Interviewer: The target is a WYL domain-containing protein from Christensenella.

Target sequence: MDIIDRTLAFAKREDRPVIVVYQGKKGISQRRVYVRGIAGDKITVYCTQKKAIRVFDRAGVLSAMLADE

Starting minibinder: SKEERELKARAKEKAKEVMRSRGFTVSKVEAELRPGKDGDIMVVSVRASDSNGKEFLYLVLFRIKDGRLKFLAALQLQRLN

Predicted structure:
Amino acid sequence: MDIIDRTLAFAKREDRPVIVVYQGKKGISQRRVYVRGIAGDKITVYCTQKKAIRVFDRAGVLSAMLADE
Amino acid sequence: SKEERELKARAKEKAKEVMRSRGFTVSKVEAELRPGKDGDIMVVSVRASDSNGKEFLYLVLFRIKDGRLKFLAALQLQRLN
């Protein structure tokens, strides 16, 4: 299990925010999220900046790092 | 692999150049090759200090194409001190 997977799982379990660098269709973004679900190749997050639920492809998560609350 | 190690070394040097051109002093770099949606991405984490002694963690990203590194972004992730 790589460090990104461990970080996302920990953040979900502990309800801790994460700074995620994500490669999507529109390019690369940096978002502050709470991890709501991890299921196969999909990560469900709540994006605090957009105040919206988003589904990320795990393959697009280039970095995940615990954030300050 | 030897090819991956060489590519990582080149990426670390390019990432240091990117950060130095922006006025930072670089203290540590680490590179990791990750699969991305549109091909492999080289992810270089950089610990860099500005002229005021503020230290930051940056992520410098490159796309790999034909053995070449194409700059994508330099993102400030965190203030460290």
């Amino acid at each position: 299990m790589d460090i990104i997977d461990r970080t996302l799982a920990f953040a979900k379990r502990e309800d801790r925010p994460v700074i995620v660098v994500y490669q999507g269709k529109k390019g690369i973004s940096q978002r502050r999220v709470y991890v709501r679900g991890i299921a196969g190749d999909k990560i469900t997050v709540y994006c605090t900046q957009k105040k919206a639920i988003r589904v990320f492809d795990r393959a697009g998560v280039l970095s995940a790092m615990l954030a300050d609350e | 692999s030897k090819e991956e190690r060489e590519l990582k070394a080149r990426a670390k040097e390019k990432a240091k150049e990117v950060m130095r051109s922006r006025g930072f002093t670089v203290s540590k770099v680490e590179a990791e090759l990750r699969p991305g949606k549109d091909g492999d991405i080289m992810v270089v984490s950089v610990r860099a200090s500005d002229s005021n002694g503020k230290e930051f963690l940056y992520l410098v990203l490159f796309r790999i194409k034909d053995g070449r590194l194409k700059f994508l972004a330099a993102l400030q992730l965190q203030r460290l001190n």

Designer: Every structure and binding outcome here is computed, not measured.

Interviewer: The first mutant changes binder Leu57 to Ser and Leu77 to Phe. Both leucines pack against target Met65. Is it a better binder, a worse one, or equivalent?

Designer: A far worse binder, by prediction, with no reliable bound arrangement. Serine may remove nonpolar cover from Met65 while phenylalanine crowds it, but the two effects can't be separated.

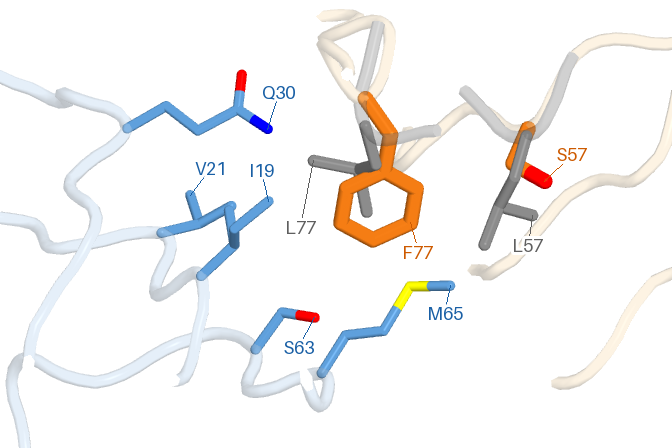
Binder Leu57 to Ser and Leu77 to Phe near target Ile19, Val21 and Met65, with old side chains gray, new ones orange and target residues blue. These views use one predicted model apiece and draw its polar contacts as dashes; the text goes by what most predictions agree on, which may be fewer bonds.

Interviewer: Binder Leu61 rests on target Ile28, and binder Leu75 on target Val21. Do Leu61 to Phe and Leu75 to Lys together hurt binding?

Designer: Yes, predicted binding falls sharply, and the complex becomes uncertain. A bulky ring and a charge each replace a leucine facing a greasy side chain, so either could be responsible.

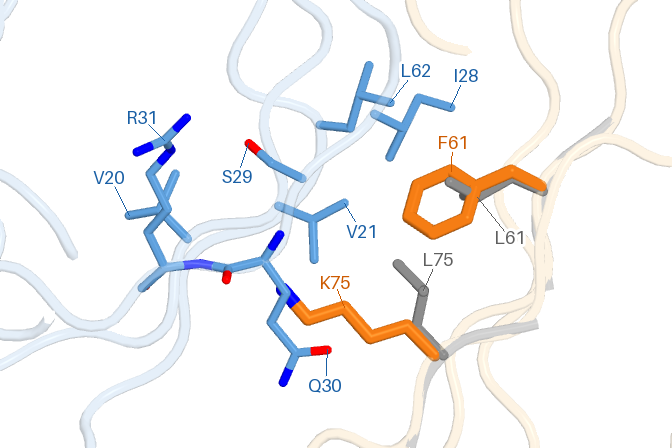
Binder Leu61 to Phe and Leu75 to Lys, laid onto the earlier pose, near target Val21, Ile28 and Gln30.

Interviewer: Take binder Leu77 to Asp alone, at the contact with target Met65. Is that stronger or weaker than the incumbent, our best design so far?

Designer: Much weaker in the prediction, with no dependable pose. A carboxylate probably pays heavily for giving up water beside a nonpolar methionine.

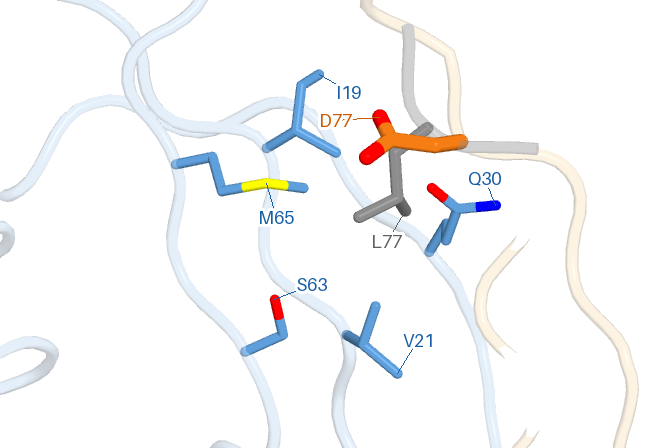
Binder Leu77 to Asp near target Ile19, Val21, Gln30 and Met65.

Interviewer: Binder Gln78 also lies against target Met65. If I order Gln78 to Asn, should I expect better or worse binding?

Designer: Worse; predicted binding drops, and the placement is unclear. Asparagine keeps the amide but is a methylene shorter, so it may lack the reach to pack on Met65.

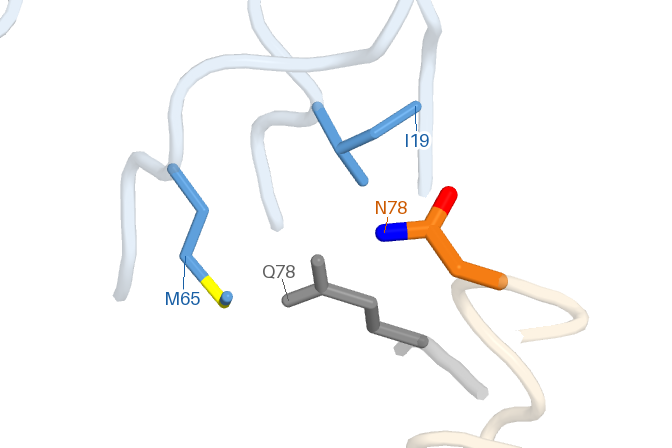
Binder Gln78 to Asn near target Ile19 and Met65.

Interviewer: Binder Arg34, on the first strand, forms a salt bridge with target Asp2, packs on Ile4 and Leu62, and hydrogen-bonds to the Leu62 backbone, though it sits near the target's positive Arg58. How do you rate Arg34 to His?

Designer: As a far worse binder in the model, without a trustworthy pose. Histidine is shorter and mostly neutral, so it probably can't both reach Asp2 and lie along those nonpolar residues.

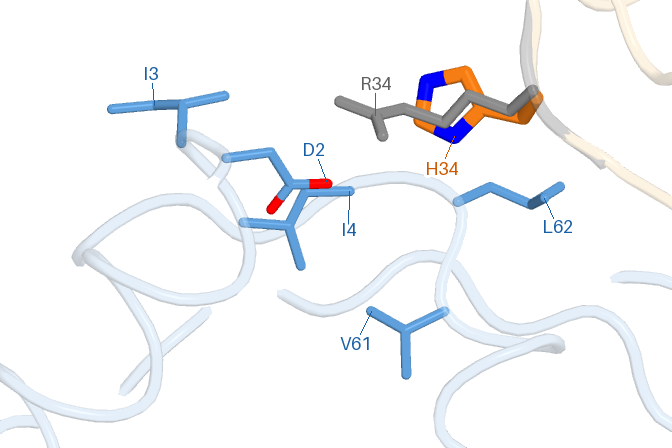
Binder Arg34 to His, laid onto the earlier pose, near target Asp2, Ile4 and Leu62.

Interviewer: Does binder Leu61 to Tyr, where the leucine meets target Ile28, hurt binding?

Designer: Yes, the predicted loss is large, and no convincing complex emerges. The rigid ring and its hydroxyl may not fit a space that suits leucine.

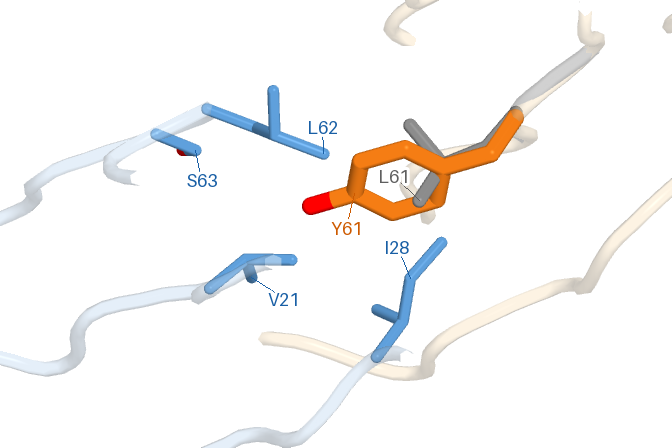
Binder Leu61 to Tyr, laid onto the earlier pose, near target Val21, Ile28 and Leu62.

Interviewer: Binder Gly36, in a loop, only grazes target Gln23 and Ala59. Is Gly36 to Gln stronger or weaker than the incumbent?

Designer: Much stronger, by prediction, and it becomes the incumbent. The glutamine hydrogen-bonds to the backbone of target Ala59, and binder Arg63 gains a hydrogen bond to target Gln23. Meanwhile binder Lys37 gives up its contacts with Gln23 and its packing on target Asp57. The new side chain likely anchors the loop where glycine had little to offer.

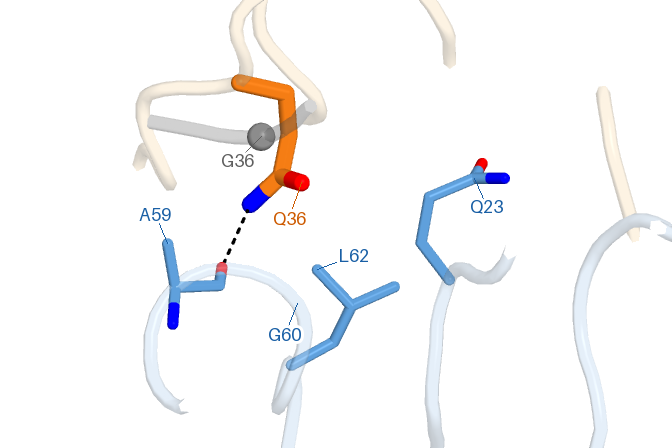
Binder Gly36 to Gln near target Gln23, Ala59, Gly60 and Leu62.

Interviewer: With Gln36 in place, would I get better or worse binding by ordering binder Leu59 to Arg with Leu61 to Ala? Those third-strand leucines cover target Val21 and Ile28, respectively.

Designer: Far worse is the prediction, with the binder's position left in doubt. Arginine brings charge to a nonpolar patch and alanine may leave a gap, though neither is isolated here.

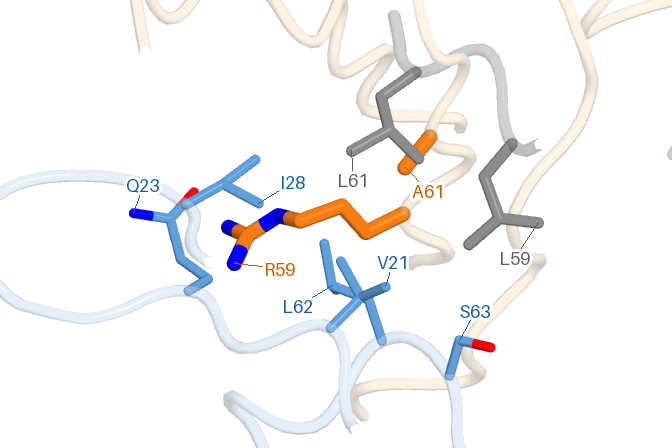
Binder Leu59 to Arg and Leu61 to Ala near target Val21, Ile28 and Ser63.

Interviewer: Evaluate binder Arg47 to Trp, a second-strand position with no lasting target contact. Better, worse or equivalent?

Designer: Equivalent, as modelled, so the incumbent stays. Tryptophan doesn't engage the target either, which likely explains the indifference.

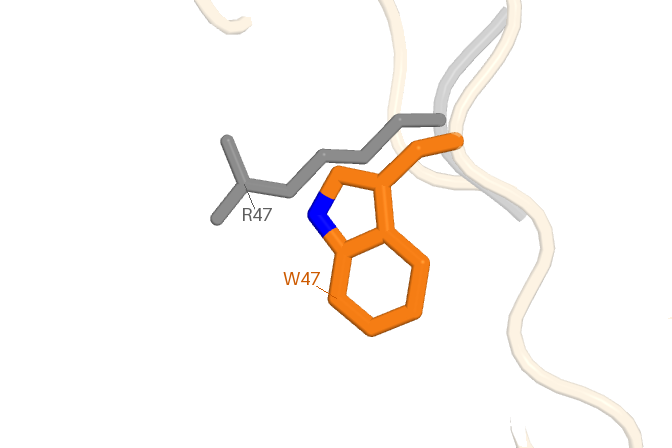
Binder Arg47 to Trp, with no target residue close enough to draw.

Interviewer: Binder Ile41 packs on target Gln23 and Leu62, and binder Leu59 on target Val21. Does Ile41 to Phe with Leu59 to Ile hurt?

Designer: Yes, predicted binding suffers badly. Phe41 keeps the old contacts and adds target Ile28, while Ile59 meets Ser63 instead of Val21. Binder Leu61 and Gln78 find new partners, but binder Arg63 loses its bond to Gln23, Leu72 leaves Ile28, and Gln78 leaves Met65. The altered shapes seem to shift the whole sheet's fit, though I can't assign that to one edit.

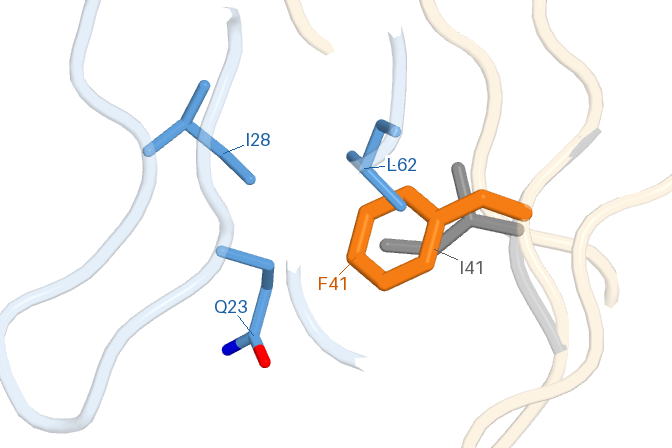
Binder Ile41 to Phe near target Gln23, Ile28 and Leu62.

Interviewer: Binder Leu75, on the fourth strand, sits against target Val21. Which describes Leu75 to Pro, stronger or weaker than the incumbent?

Designer: Far weaker in the model. Proline loses Val21 and only brushes target Gln30. Binder Leu72 also slips off target Ile28, although binder Leu61 picks up Leu62. Proline lacks leucine's reach and a backbone NH, so it probably disturbs both packing and strand shape.

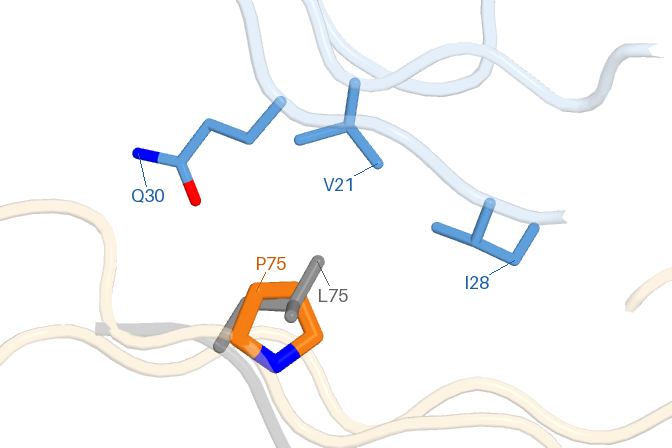
Binder Leu75 to Pro near target Val21, Ile28 and Gln30.

Interviewer: Binder Gln76 hydrogen-bonds through its backbone to target Gln30, and binder Gln78 packs on target Met65. Suppose I order Gln76 to Asn with Gln78 to Met. Better or worse?

Designer: Better; predicted binding improves, and both edits join the incumbent. Asn76 keeps the backbone bond and Met78 keeps Met65. Binder Gln36 now also packs on target Leu62, and binder Leu59 on target Ser63. A long nonpolar side chain plausibly suits Met65, consistent with the short, polar Asn78 faring worse, but the credit belongs to the pair.

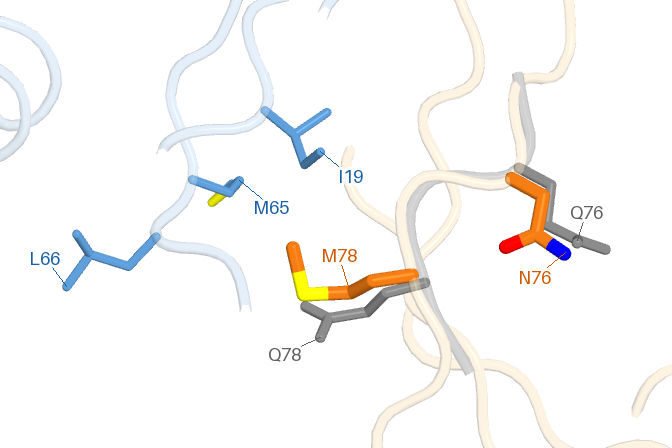
Binder Gln76 to Asn and Gln78 to Met near target Ile19, Met65 and Leu66.

Interviewer: What is the verdict on binder Val46 to Ala with Ser49 to Val? Neither second-strand residue touches the target consistently.

Designer: Equivalent by prediction, and neither edit is kept. The replacements also stay clear of the target, so there is probably little for them to affect.

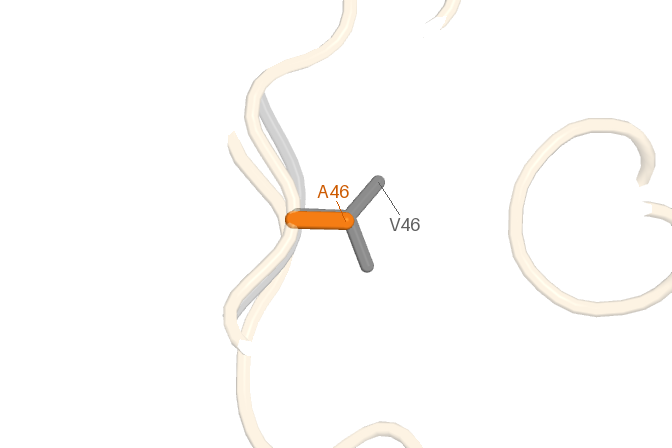
Binder Val46 to Ala, with no target residue near enough to show.

Interviewer: Binder Arg47 still has no regular target partner. Does Arg47 to Trp hurt the present incumbent?

Designer: No, predicted binding is essentially unchanged, and the edit isn't retained. Tryptophan again stays off the target. Binder Leu59 loses its touch on target Ser63, apparently at little cost.

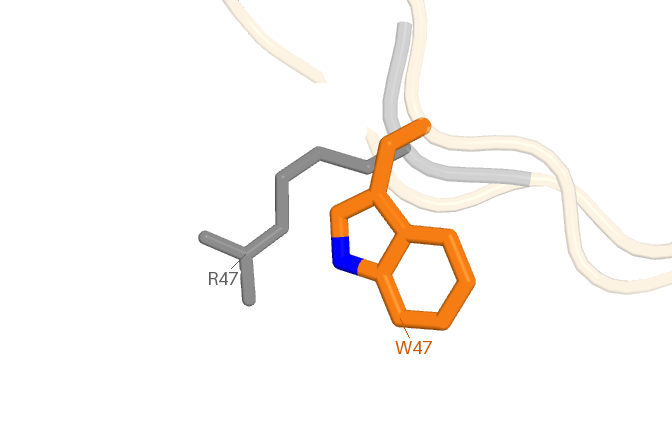
Binder Arg47 to Trp, with no target residue within drawing range.

Interviewer: Binder Arg34 pairs with target Asp2 and lies on Ile4 and Leu62. Is Arg34 to Leu stronger or weaker than the incumbent?

Designer: Predicted to be far weaker, with no settled pose. Leucine offers nonpolar surface but no salt bridge. Together with the histidine result, that suggests this site needs arginine's length, its charge, or both.

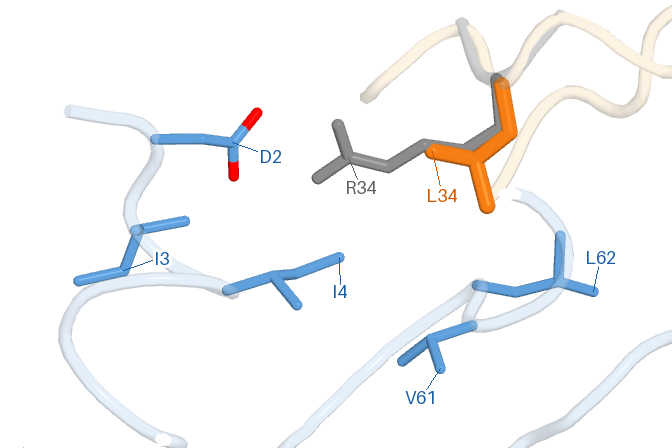
Binder Arg34 to Leu, laid onto the earlier pose, near target Asp2, Ile4 and Leu62.

Interviewer: I'm considering an order for binder Leu57 to Asn, where the leucine packs on target Met65. Better or worse?

Designer: Far worse, according to the prediction. Asn57 still touches Met65, and binder Leu77 and Leu80 gain packing on target Met65 and Ile19, respectively. But binder Gln36 leaves target Leu62, and binder Arg34 sits close to the like-charged target Arg58. An amide is probably a poor partner for methionine even when contact survives.

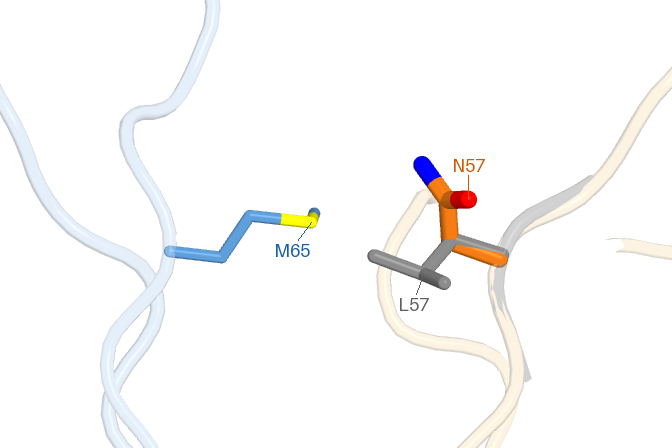
Binder Leu57 to Asn beside target Met65.

Interviewer: Evaluate binder Arg47 to Trp combined with Leu75 to Phe. The arginine is off the interface, and the leucine rests on target Val21.

Designer: A worse binder in the model. Trp47 remains unengaged, while Phe75 spreads over target Val21, Ile28, Ser29 and Gln30, and binder Ile41 loses target Gln23. Since Trp47 alone made little difference, the phenylalanine is the likely cause, perhaps wedging the surfaces apart despite its wider contact.

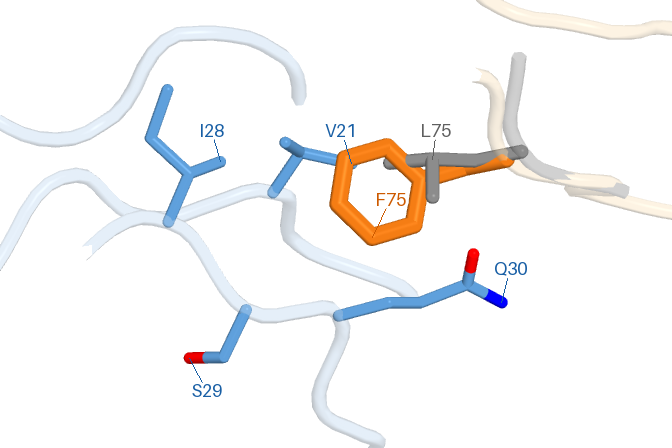
Binder Leu75 to Phe near target Val21, Ile28, Ser29 and Gln30.

Interviewer: Does binder Leu57 to Phe, again at the contact with target Met65, hurt binding?

Designer: Yes, the predicted drop is large. Phe57 still packs on Met65, and binder Gln36 loses target Leu62, which hardly explains so big a change. With both asparagine and phenylalanine faring badly, I infer that leucine's shape matters as well as its greasiness.

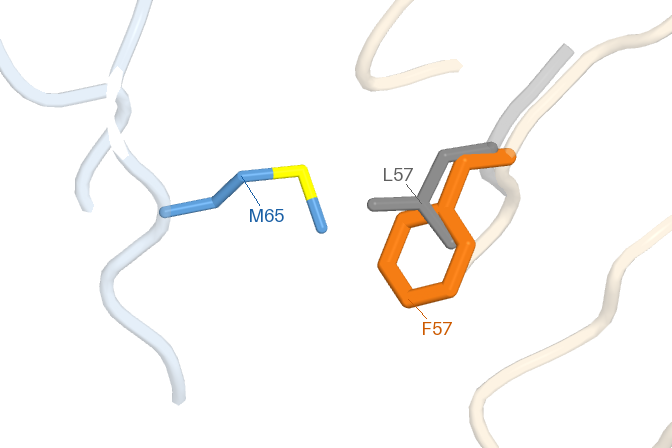
Binder Leu57 to Phe beside target Met65.

Interviewer: In the incumbent, binder Leu77 packs on target Gln30. Is Leu77 to Gln stronger or weaker?

Designer: Weaker, by prediction. The glutamine packs on target Ile19 and hydrogen-bonds to Ser63 instead, while binder Leu59 loses Ser63. As with aspartate, a polar group seems a poor trade for leucine here, even with a new hydrogen bond.

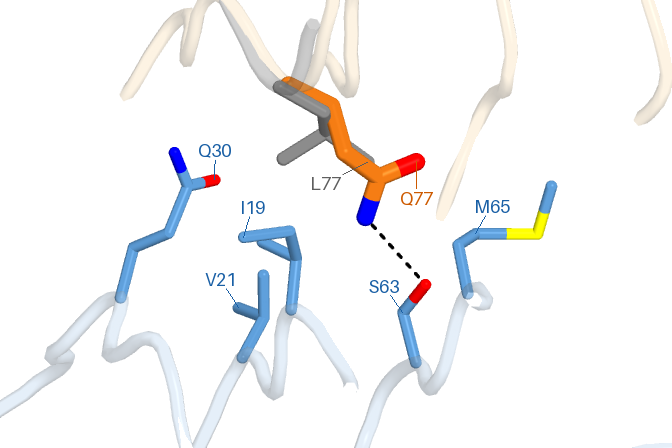
Binder Leu77 to Gln near target Ile19, Gln30, Ser63 and Met65.

Interviewer: Which design is best overall?

Designer: The one carrying Gly36 to Gln, Gln76 to Asn and Gln78 to Met. It is predicted to bind far better than the start, with a confidently modelled interface.

Its sequence is: SKEERELKARAKEKAKEVMRSRGFTVSKVEAELRPQKDGDIMVVSVRASDSNGKEFLYLVLFRIKDGRLKFLAALNLMRLN

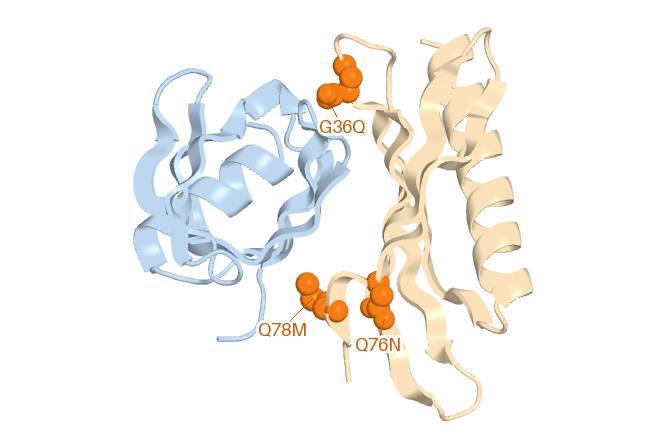
The whole final complex, with the target pale blue, the binder pale orange and side chains that differ from the start as orange spheres.

Interviewer: What does this target want from a binder?

Designer: The predictions favor a sheet of medium-sized aliphatic side chains over the target's strands: binder Leu57 on target Met65, Leu59 and Leu75 on Val21, Leu61 and Leu72 on Ile28, Leu77 on Gln30, and Ile41 on Gln23 and Leu62. The evidence for keeping leucine is most direct at 57, 61, 75 and 77.

They also favor long polar side chains alongside that sheet, with binder Arg34 reaching target Asp2 and Gln36 bonding to the Ala59 backbone, accompanied by binder Arg63 on target Gln23. Binder Met78 on target Met65 is favored together with Asn76, whose backbone bonds to Gln30.

They argue against rings at binder positions 57, 61 and 75, polar groups at 57 and 77, proline at 75, and shorter side chains at 34 or 78. The edits at 46, 47 and 49, away from the target, make little predicted difference.